The target is Smar_0527, a UPF0235 family protein from Thermoprotei, and the sequence used here may be one domain of it. The site spans helices, strands and neighbouring loops, and the binder is a 79-residue minibinder. All structures and outcomes here are computed predictions, and none comes from a laboratory measurement.

Target sequence: MSENNEVINKILKILQESKDGVIIPIYVKPNSDRDALVLEGDELVFYTTEIPEKGRANAALIRFLSKKVGLPHSKIDIIYGARTRSKKILVRDIDTEKLAEKLTEIISSQ

Starting binder: SNDEYDRYYREEAFKIRDYLLKKIKEDEKYKDKDLDEMPSSEVKKIILDVAKKNFSKEEVDLIKEIVENGLYVYLVYDF

Here is the predicted structure of the unmutated complex.
Amino acid sequence: MSENNEVINKILKILQESKDGVIIPIYVKPNSDRDALVLEGDELVFYTTEIPEKGRANAALIRFLSKKVGLPHSKIDIIYGARTRSKKILVRDIDTEKLAEKLTEIISSQ
Amino acid sequence: SNDEYDRYYREEAFKIRDYLLKKIKEDEKYKDKDLDEMPSSEVKKIILDVAKKNFSKEEVDLIKEIVENGLYVYLVYDF
Repeated sequence: MSENNEVINKILKILQESKDGVIIPIYVKPNSDRDALVLEGDELVFYTTEIPEKGRANAALIRFLSKKVGLPHSKIDIIYGARTRSKKILVRDIDTEKLAEKLTEIISSQ
Repeated sequence: SNDEYDRYYREEAFKIRDYLLKKIKEDEKYKDKDLDEMPSSEVKKIILDVAKKNFSKEEVDLIKEIVENGLYVYLVYDF
């Protein structure tokens, strides 16, 4: 119970509120053994088996978040860092606390 | 399922990606813009505007579907 409180508090500090939704700063590691979201220190890291070519790594991230958070792809956009590993993802139609809860559940269930 | 739709649209996107990117780079409104440095909402608008100018109606309808399903990333990004 206290471990989940520590995780959600770290995620709340990572997430950035905006008028258009909630921004997730996230680091992507392609060519991995699995698709997984991990909290490493104070940073969210997405591992994917996809190679970083022709949009595949970006697609893997969007698909993962859509499935796990329960929002359609149209609510999840890359707003910065499209060609790089360090990204900012905008998630619409969800509040910060709810998104932090979802991300905590994802991290804890892996 | 998401995997089935992703594979279908990925394959279709790869068929048209090179030509679409060429036409974006040639377009007087967009040739000097770096798509990797702007929000994806703006990138989607550029894709649709250029598609309407350079593709058949059937191809434009397909491109609209790709964009609406969040899979525009297969059309324009390297990562």

Each candidate mutates the best design so far, initially the starting binder, and is compared with it.

Q: Binder R17, in the first helix, rests against target K54, N69 grazes target H73, and N2 has no steady contact. What does N2E/R17Q/N69D do?

A: It brings a large predicted loss. No reliable bound arrangement emerges, so the contacts cannot tell us which mutation is responsible.

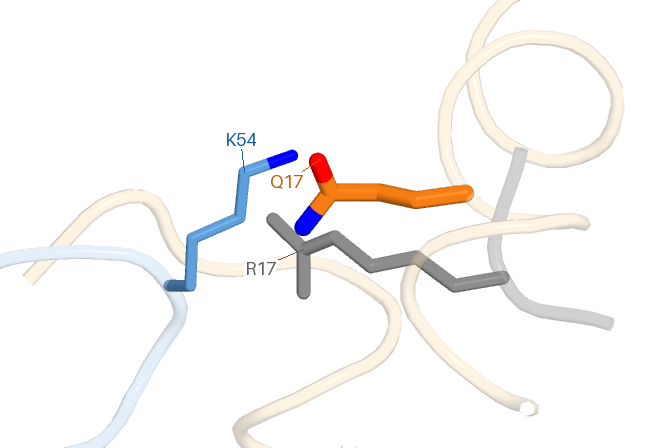
R17Q near target K54, with the old side chain gray, the new one orange and target residues blue. In every panel, a dashed line is a polar contact in that particular model; the discussion ignores those that don't recur across predictions.

Q: Binder R10 lies near the similarly charged target R56. S40, in the second helix, hydrogen-bonds to target D77 and the I78 backbone. How does R10I/S40N fare?

A: The predicted loss is large, and the binder's placement becomes uncertain. Any relief from charge repulsion may be outweighed by fitting a longer side chain against the target strand.

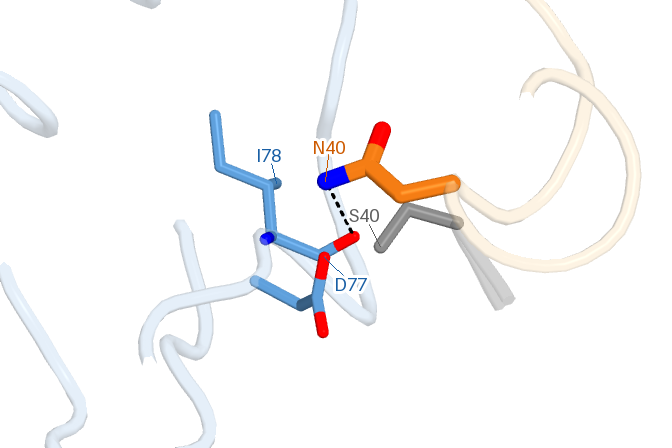
S40N beside target D77 and I78.

Q: Binder V73 lies against target N58 and A59. The terminal F79 nestles among target residues including V28, P30, P52, R85 and K87. What about V73Y/F79V?

A: A large predicted loss follows, with no dependable model of the complex. Valine may underfill the pocket, tyrosine may crowd the target helix, or both.

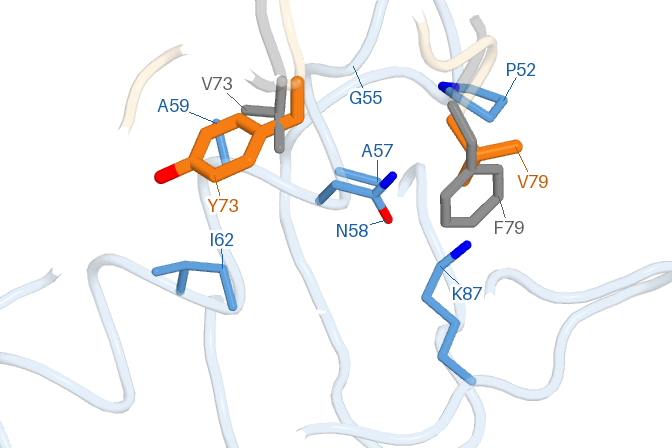
F79V and V73Y with target P52, N58, A59 and neighbours.

Q: Binder Y77, in the tail, touches target A82 and makes a backbone hydrogen bond with G55, while R17 meets target K54. What comes of R17D/Y77D?

A: This is a large predicted loss, without a trustworthy pose. Two short acids replace large side chains, plausibly costing packing surface.

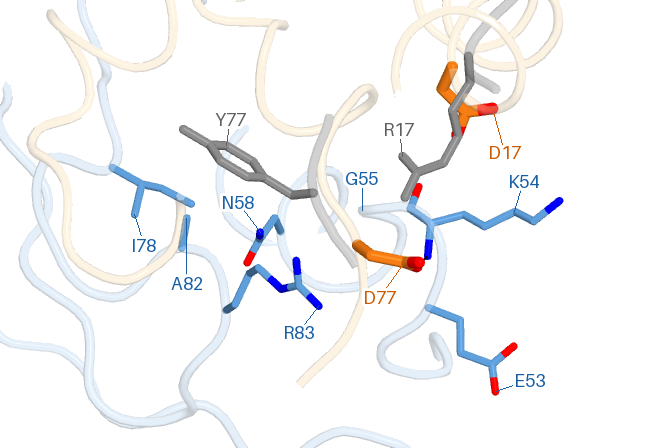
Y77D and R17D near target K54, G55 and A82.

Q: Binder Y8 has no steady target contact, and R17 leans on target K54. What happens with Y8E/R17K?

A: The prediction is a large loss, with the docking unresolved. Lysine keeps the charge, so arginine's shape may matter, though Y8E could instead disturb the binder's own fold.

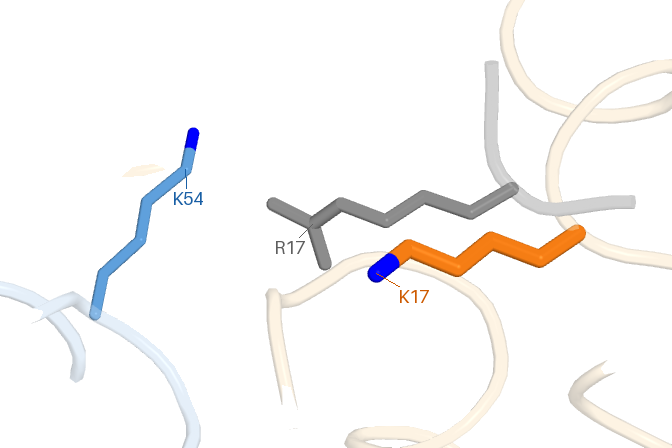
R17K next to target K54.

Q: Binder D6, in the first helix, forms a salt bridge with target R63, and Y77 covers target A82. Where does D6T/Y77S lead?

A: To a predicted loss. T6 only brushes target R63 and H73. S77 keeps the backbone bond and hydrogen-bonds to target N58, but leaves A82. The new bond apparently cannot repay the lost charge pair and ring packing.

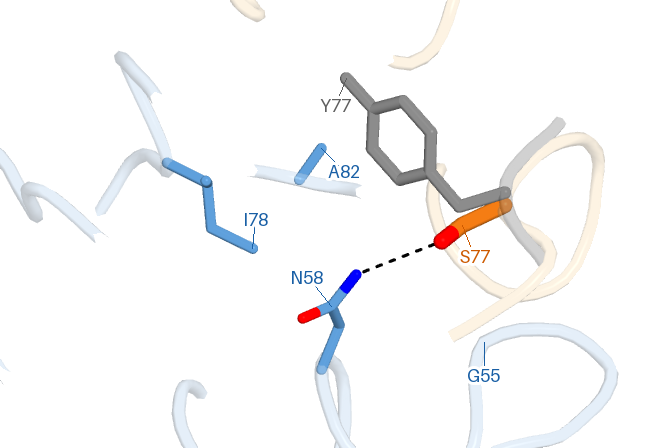
Y77S among target G55, N58, I78 and A82.

Q: Binder F14, in the first helix, lies on target K54, and the loop residue G70 skims target I62 and H73. What does F14Y/G70N bring?

A: A large predicted gain, and both mutations are carried forward. Y14 keeps its packing and adds a hydrogen bond to the target K54 backbone. N70 bonds to the backbone of target H73, S74 and I76 and lies against I76 and D77. Binder S40 shifts its backbone pairing from target I78 to I79, and binder D34 loses a salt bridge with target R83. Both new side chains probably help by satisfying exposed backbone groups, though their shares cannot be separated.

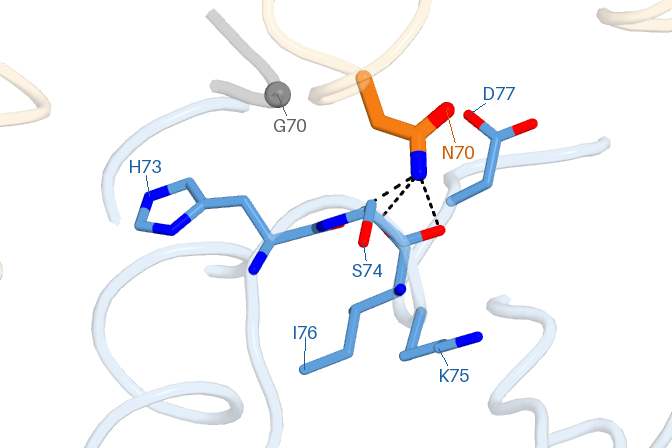
G70N beside target H73 through D77.

Q: Binder E68, in the third helix, just reaches target S74, while F79 occupies its pocket. How does E68D/F79L compare?

A: It gives a predicted loss. D68 remains marginal. L79 retains backbone bonds and touches target P52, R83 and T84, but gives up V28, P30, R85 and K87. Leucine seems too small to replace the ring.

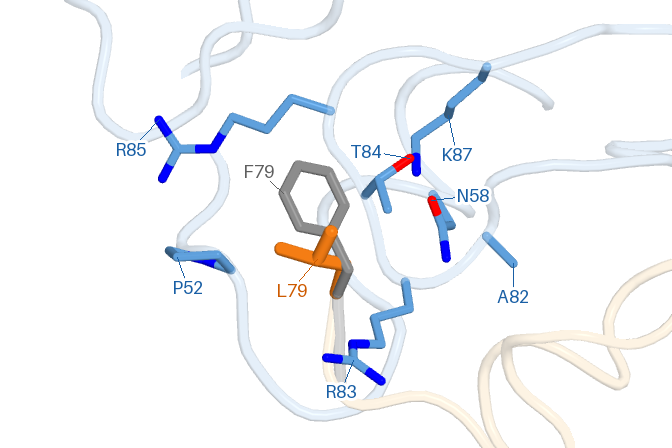
F79L with target P52, R83, K87 and neighbours.

Q: Binder E37 grazes target R83, Y74 in the fourth helix covers target G55, R56 and A59, and F79 sits in the pocket. What about E37Q/Y74I/F79Y?

A: Together they produce a large predicted loss. Q37 makes no steady contact, and I74 keeps only target A59. Y79 hydrogen-bonds to target R85 but loses V28, P30 and K87, suggesting that its hydroxyl suits the pocket's interior poorly. Binder Y14 also loses its hydrogen bond.

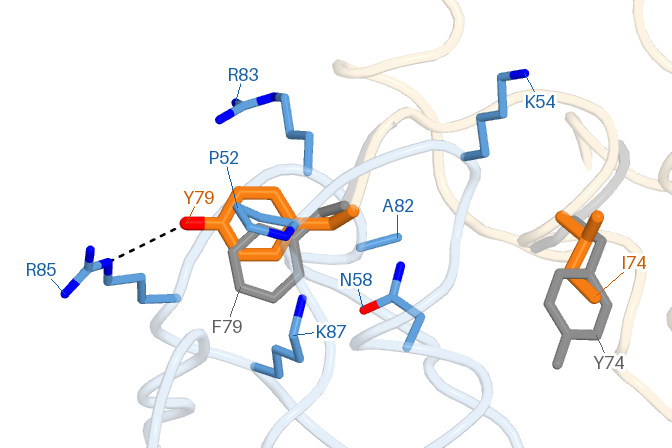
F79Y and Y74I near target P52, K54 and R85.

Q: Binder Y5 lightly touches target H73, and S40 bonds to target D77 and the I79 backbone. What follows from Y5R/S40Y?

A: A large loss is predicted. R5 has no steady partner, and Y40 touches target I79 without either hydrogen bond. The ring probably obstructs close approach to the strand.

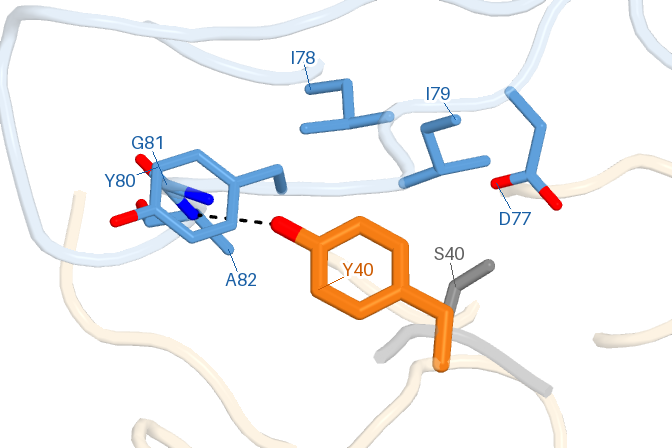
S40Y along target D77 through A82.

Q: Binder Y19 makes no steady target contact, while the loop residue D36 lies against target R83 in a salt bridge. What does Y19K/D36G do?

A: It yields a predicted gain, and both mutations stay. K19 remains off the interface and G36 scarcely meets target R83, but binder D34 regains its bridge to that arginine and Y77 now packs against it. Glycine may let the loop settle differently, though a contribution from K19 cannot be excluded.

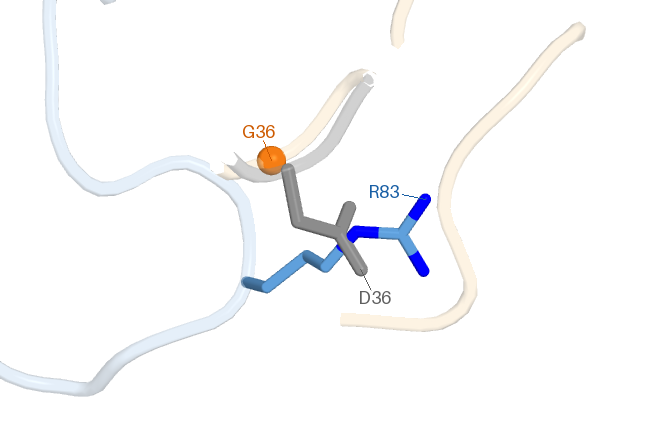
D36G near target R83.

Q: Binder D6 pairs with target R63, and S40 holds target D77 and I79. How does D6E/S40F turn out?

A: As a large predicted loss. E6 preserves the salt bridge. F40 reaches target I62, D77 and I78 but loses the I79 pairing, and binder K44 loses its bridge to target D77. Bulk at position 40 again appears to disrupt the surrounding contacts.

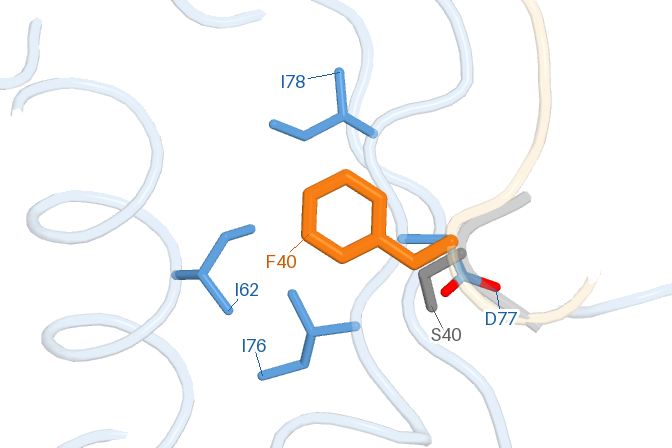
S40F near target I62 and I76 through I78, with the old binder laid onto the new pose.

Q: With binder S40 on the target strand and F79 in the pocket, what is the effect of S40D/F79W?

A: The result is a large predicted loss, and no convincing complex forms in the model. Aspartate could repel target D77, and tryptophan could overfill the pocket.

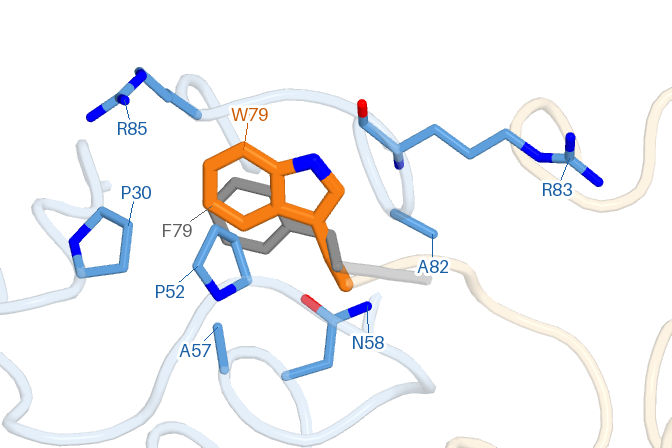
F79W among target P30, P52, R85 and neighbours.

Q: Binder N2 now hydrogen-bonds to target S66 and touches K67 and H73. L71, in the fourth helix, also meets target H73. What about N2G/L71Y?

A: The prediction is essentially unchanged, and neither mutation is kept. G2 loses its contacts, Y71 still lies on target H73, and binder E37 gains a bridge to target R83. Either N2 contributes little or the changes offset one another.

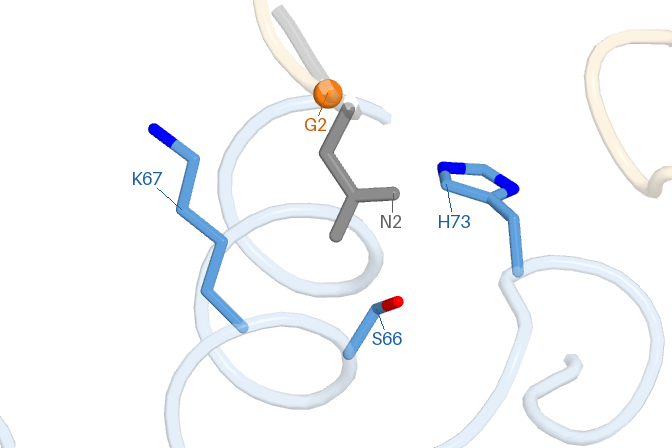
N2G beside target S66, K67 and H73.

Q: Binder R17 rests on target K54, and the loop residue P39 on target Y80. How does R17K/P39A perform?

A: It suffers a large predicted loss. A39 still meets target Y80, but K17 hardly reaches K54, and binder R10 approaches the like charge of target R56. Arginine may pack better than lysine, and proline may stiffen the approach to S40.

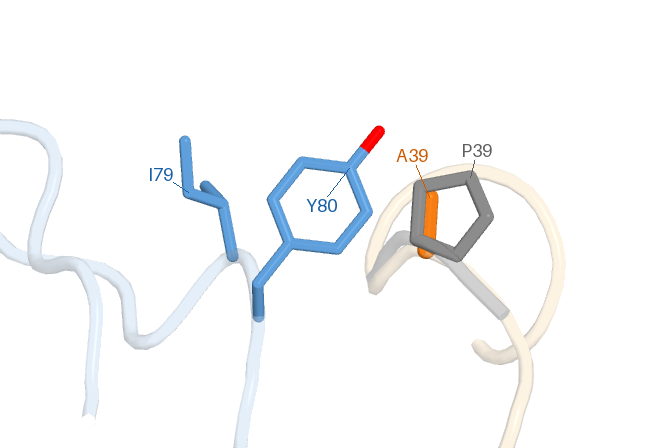
P39A next to target I79 and Y80.

Q: Binder D34 bridges to target R83, and D78 makes backbone bonds with target E53, K54 and G55. What comes of D34F/D78E?

A: A predicted loss. E78 keeps all those bonds, whereas F34 finds no steady contact, and binder R10 again nears target R56. The missing salt bridge is the likeliest cause.

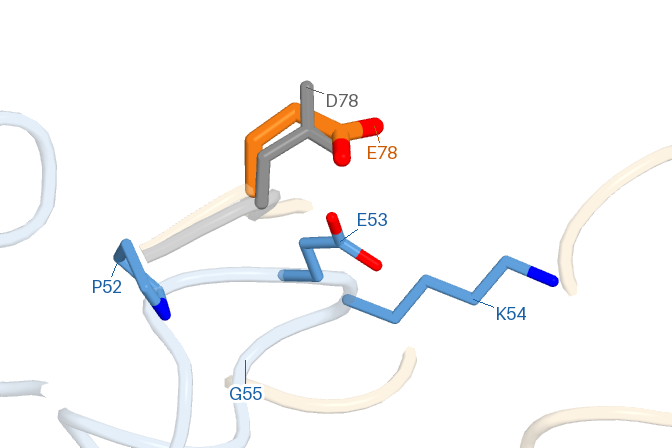
D78E alongside target P52 through G55.

Q: Binder N2 touches target S66, K67 and H73, Y5 grazes H73, and V67 in the third helix has no steady contact. What does N2E/Y5M/V67I give?

A: A predicted gain, and all three are kept. E2 meets target P72 and hydrogen-bonds to H73, while M5 and binder D6 pack against that histidine, D6 also bonding to it. I67 stays off the interface. A closer fit around target H73 probably helps. N2E also appeared in the first candidate's loss, so it cannot be judged apart from its companions.

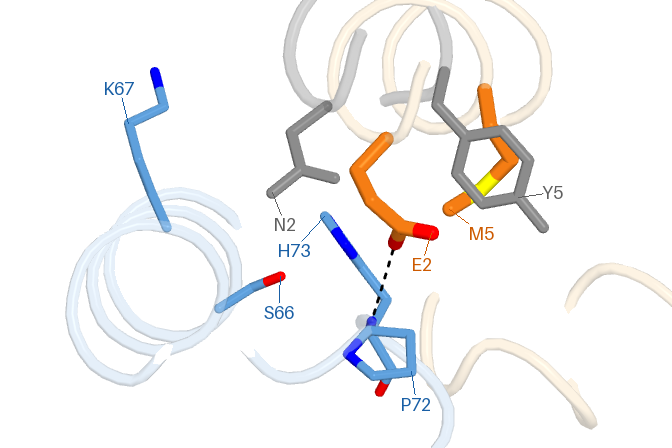
N2E and Y5M near target S66, K67, P72 and H73.

This last candidate is the best overall, a large predicted gain over the start with a confidently modelled interface. It carries N2E/Y5M/F14Y/Y19K/D36G/V67I/G70N.

Final binder: SEDEMDRYYREEAYKIRDKLLKKIKEDEKYKDKDLGEMPSSEVKKIILDVAKKNFSKEEVDLIKEIIENNLYVYLVYDF

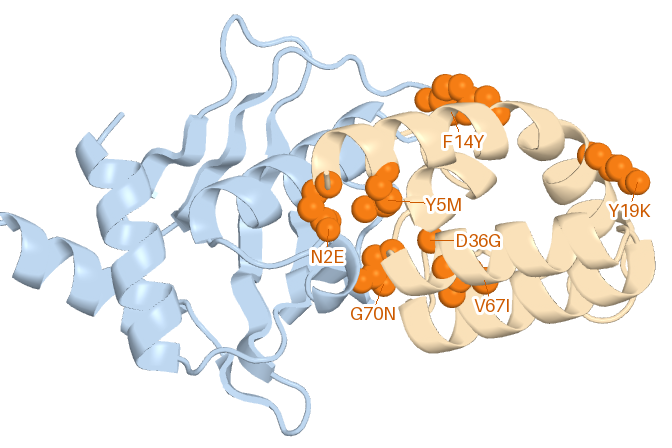
The whole final complex, with the target pale blue, the binder pale orange and side chains that differ from the start as orange spheres.

What, then, does this target want? No mutation was tested alone, so the lessons are inferences. The predictions favor phenylalanine at binder position 79, filling the pocket around target V28, P30 and P52, with the tail's backbone bonded along target E53 to G55, A57 and N58. They favor a small serine at 40 against the target strand, and side chains that hydrogen-bond to target backbone, tyrosine at 14 and asparagine at 70. Binder R17, V73, Y74 and Y77 supply packing. Acids at binder 6 and 34 meet target R63 and R83, binder K44 meets target D77, and binder E2 and M5 fit around target H73.

The predictions argue against enlarging S40, replacing F79 or R17 even with close relatives, trimming the tyrosines at 74 and 77, or removing an acid when no other takes over its salt bridge.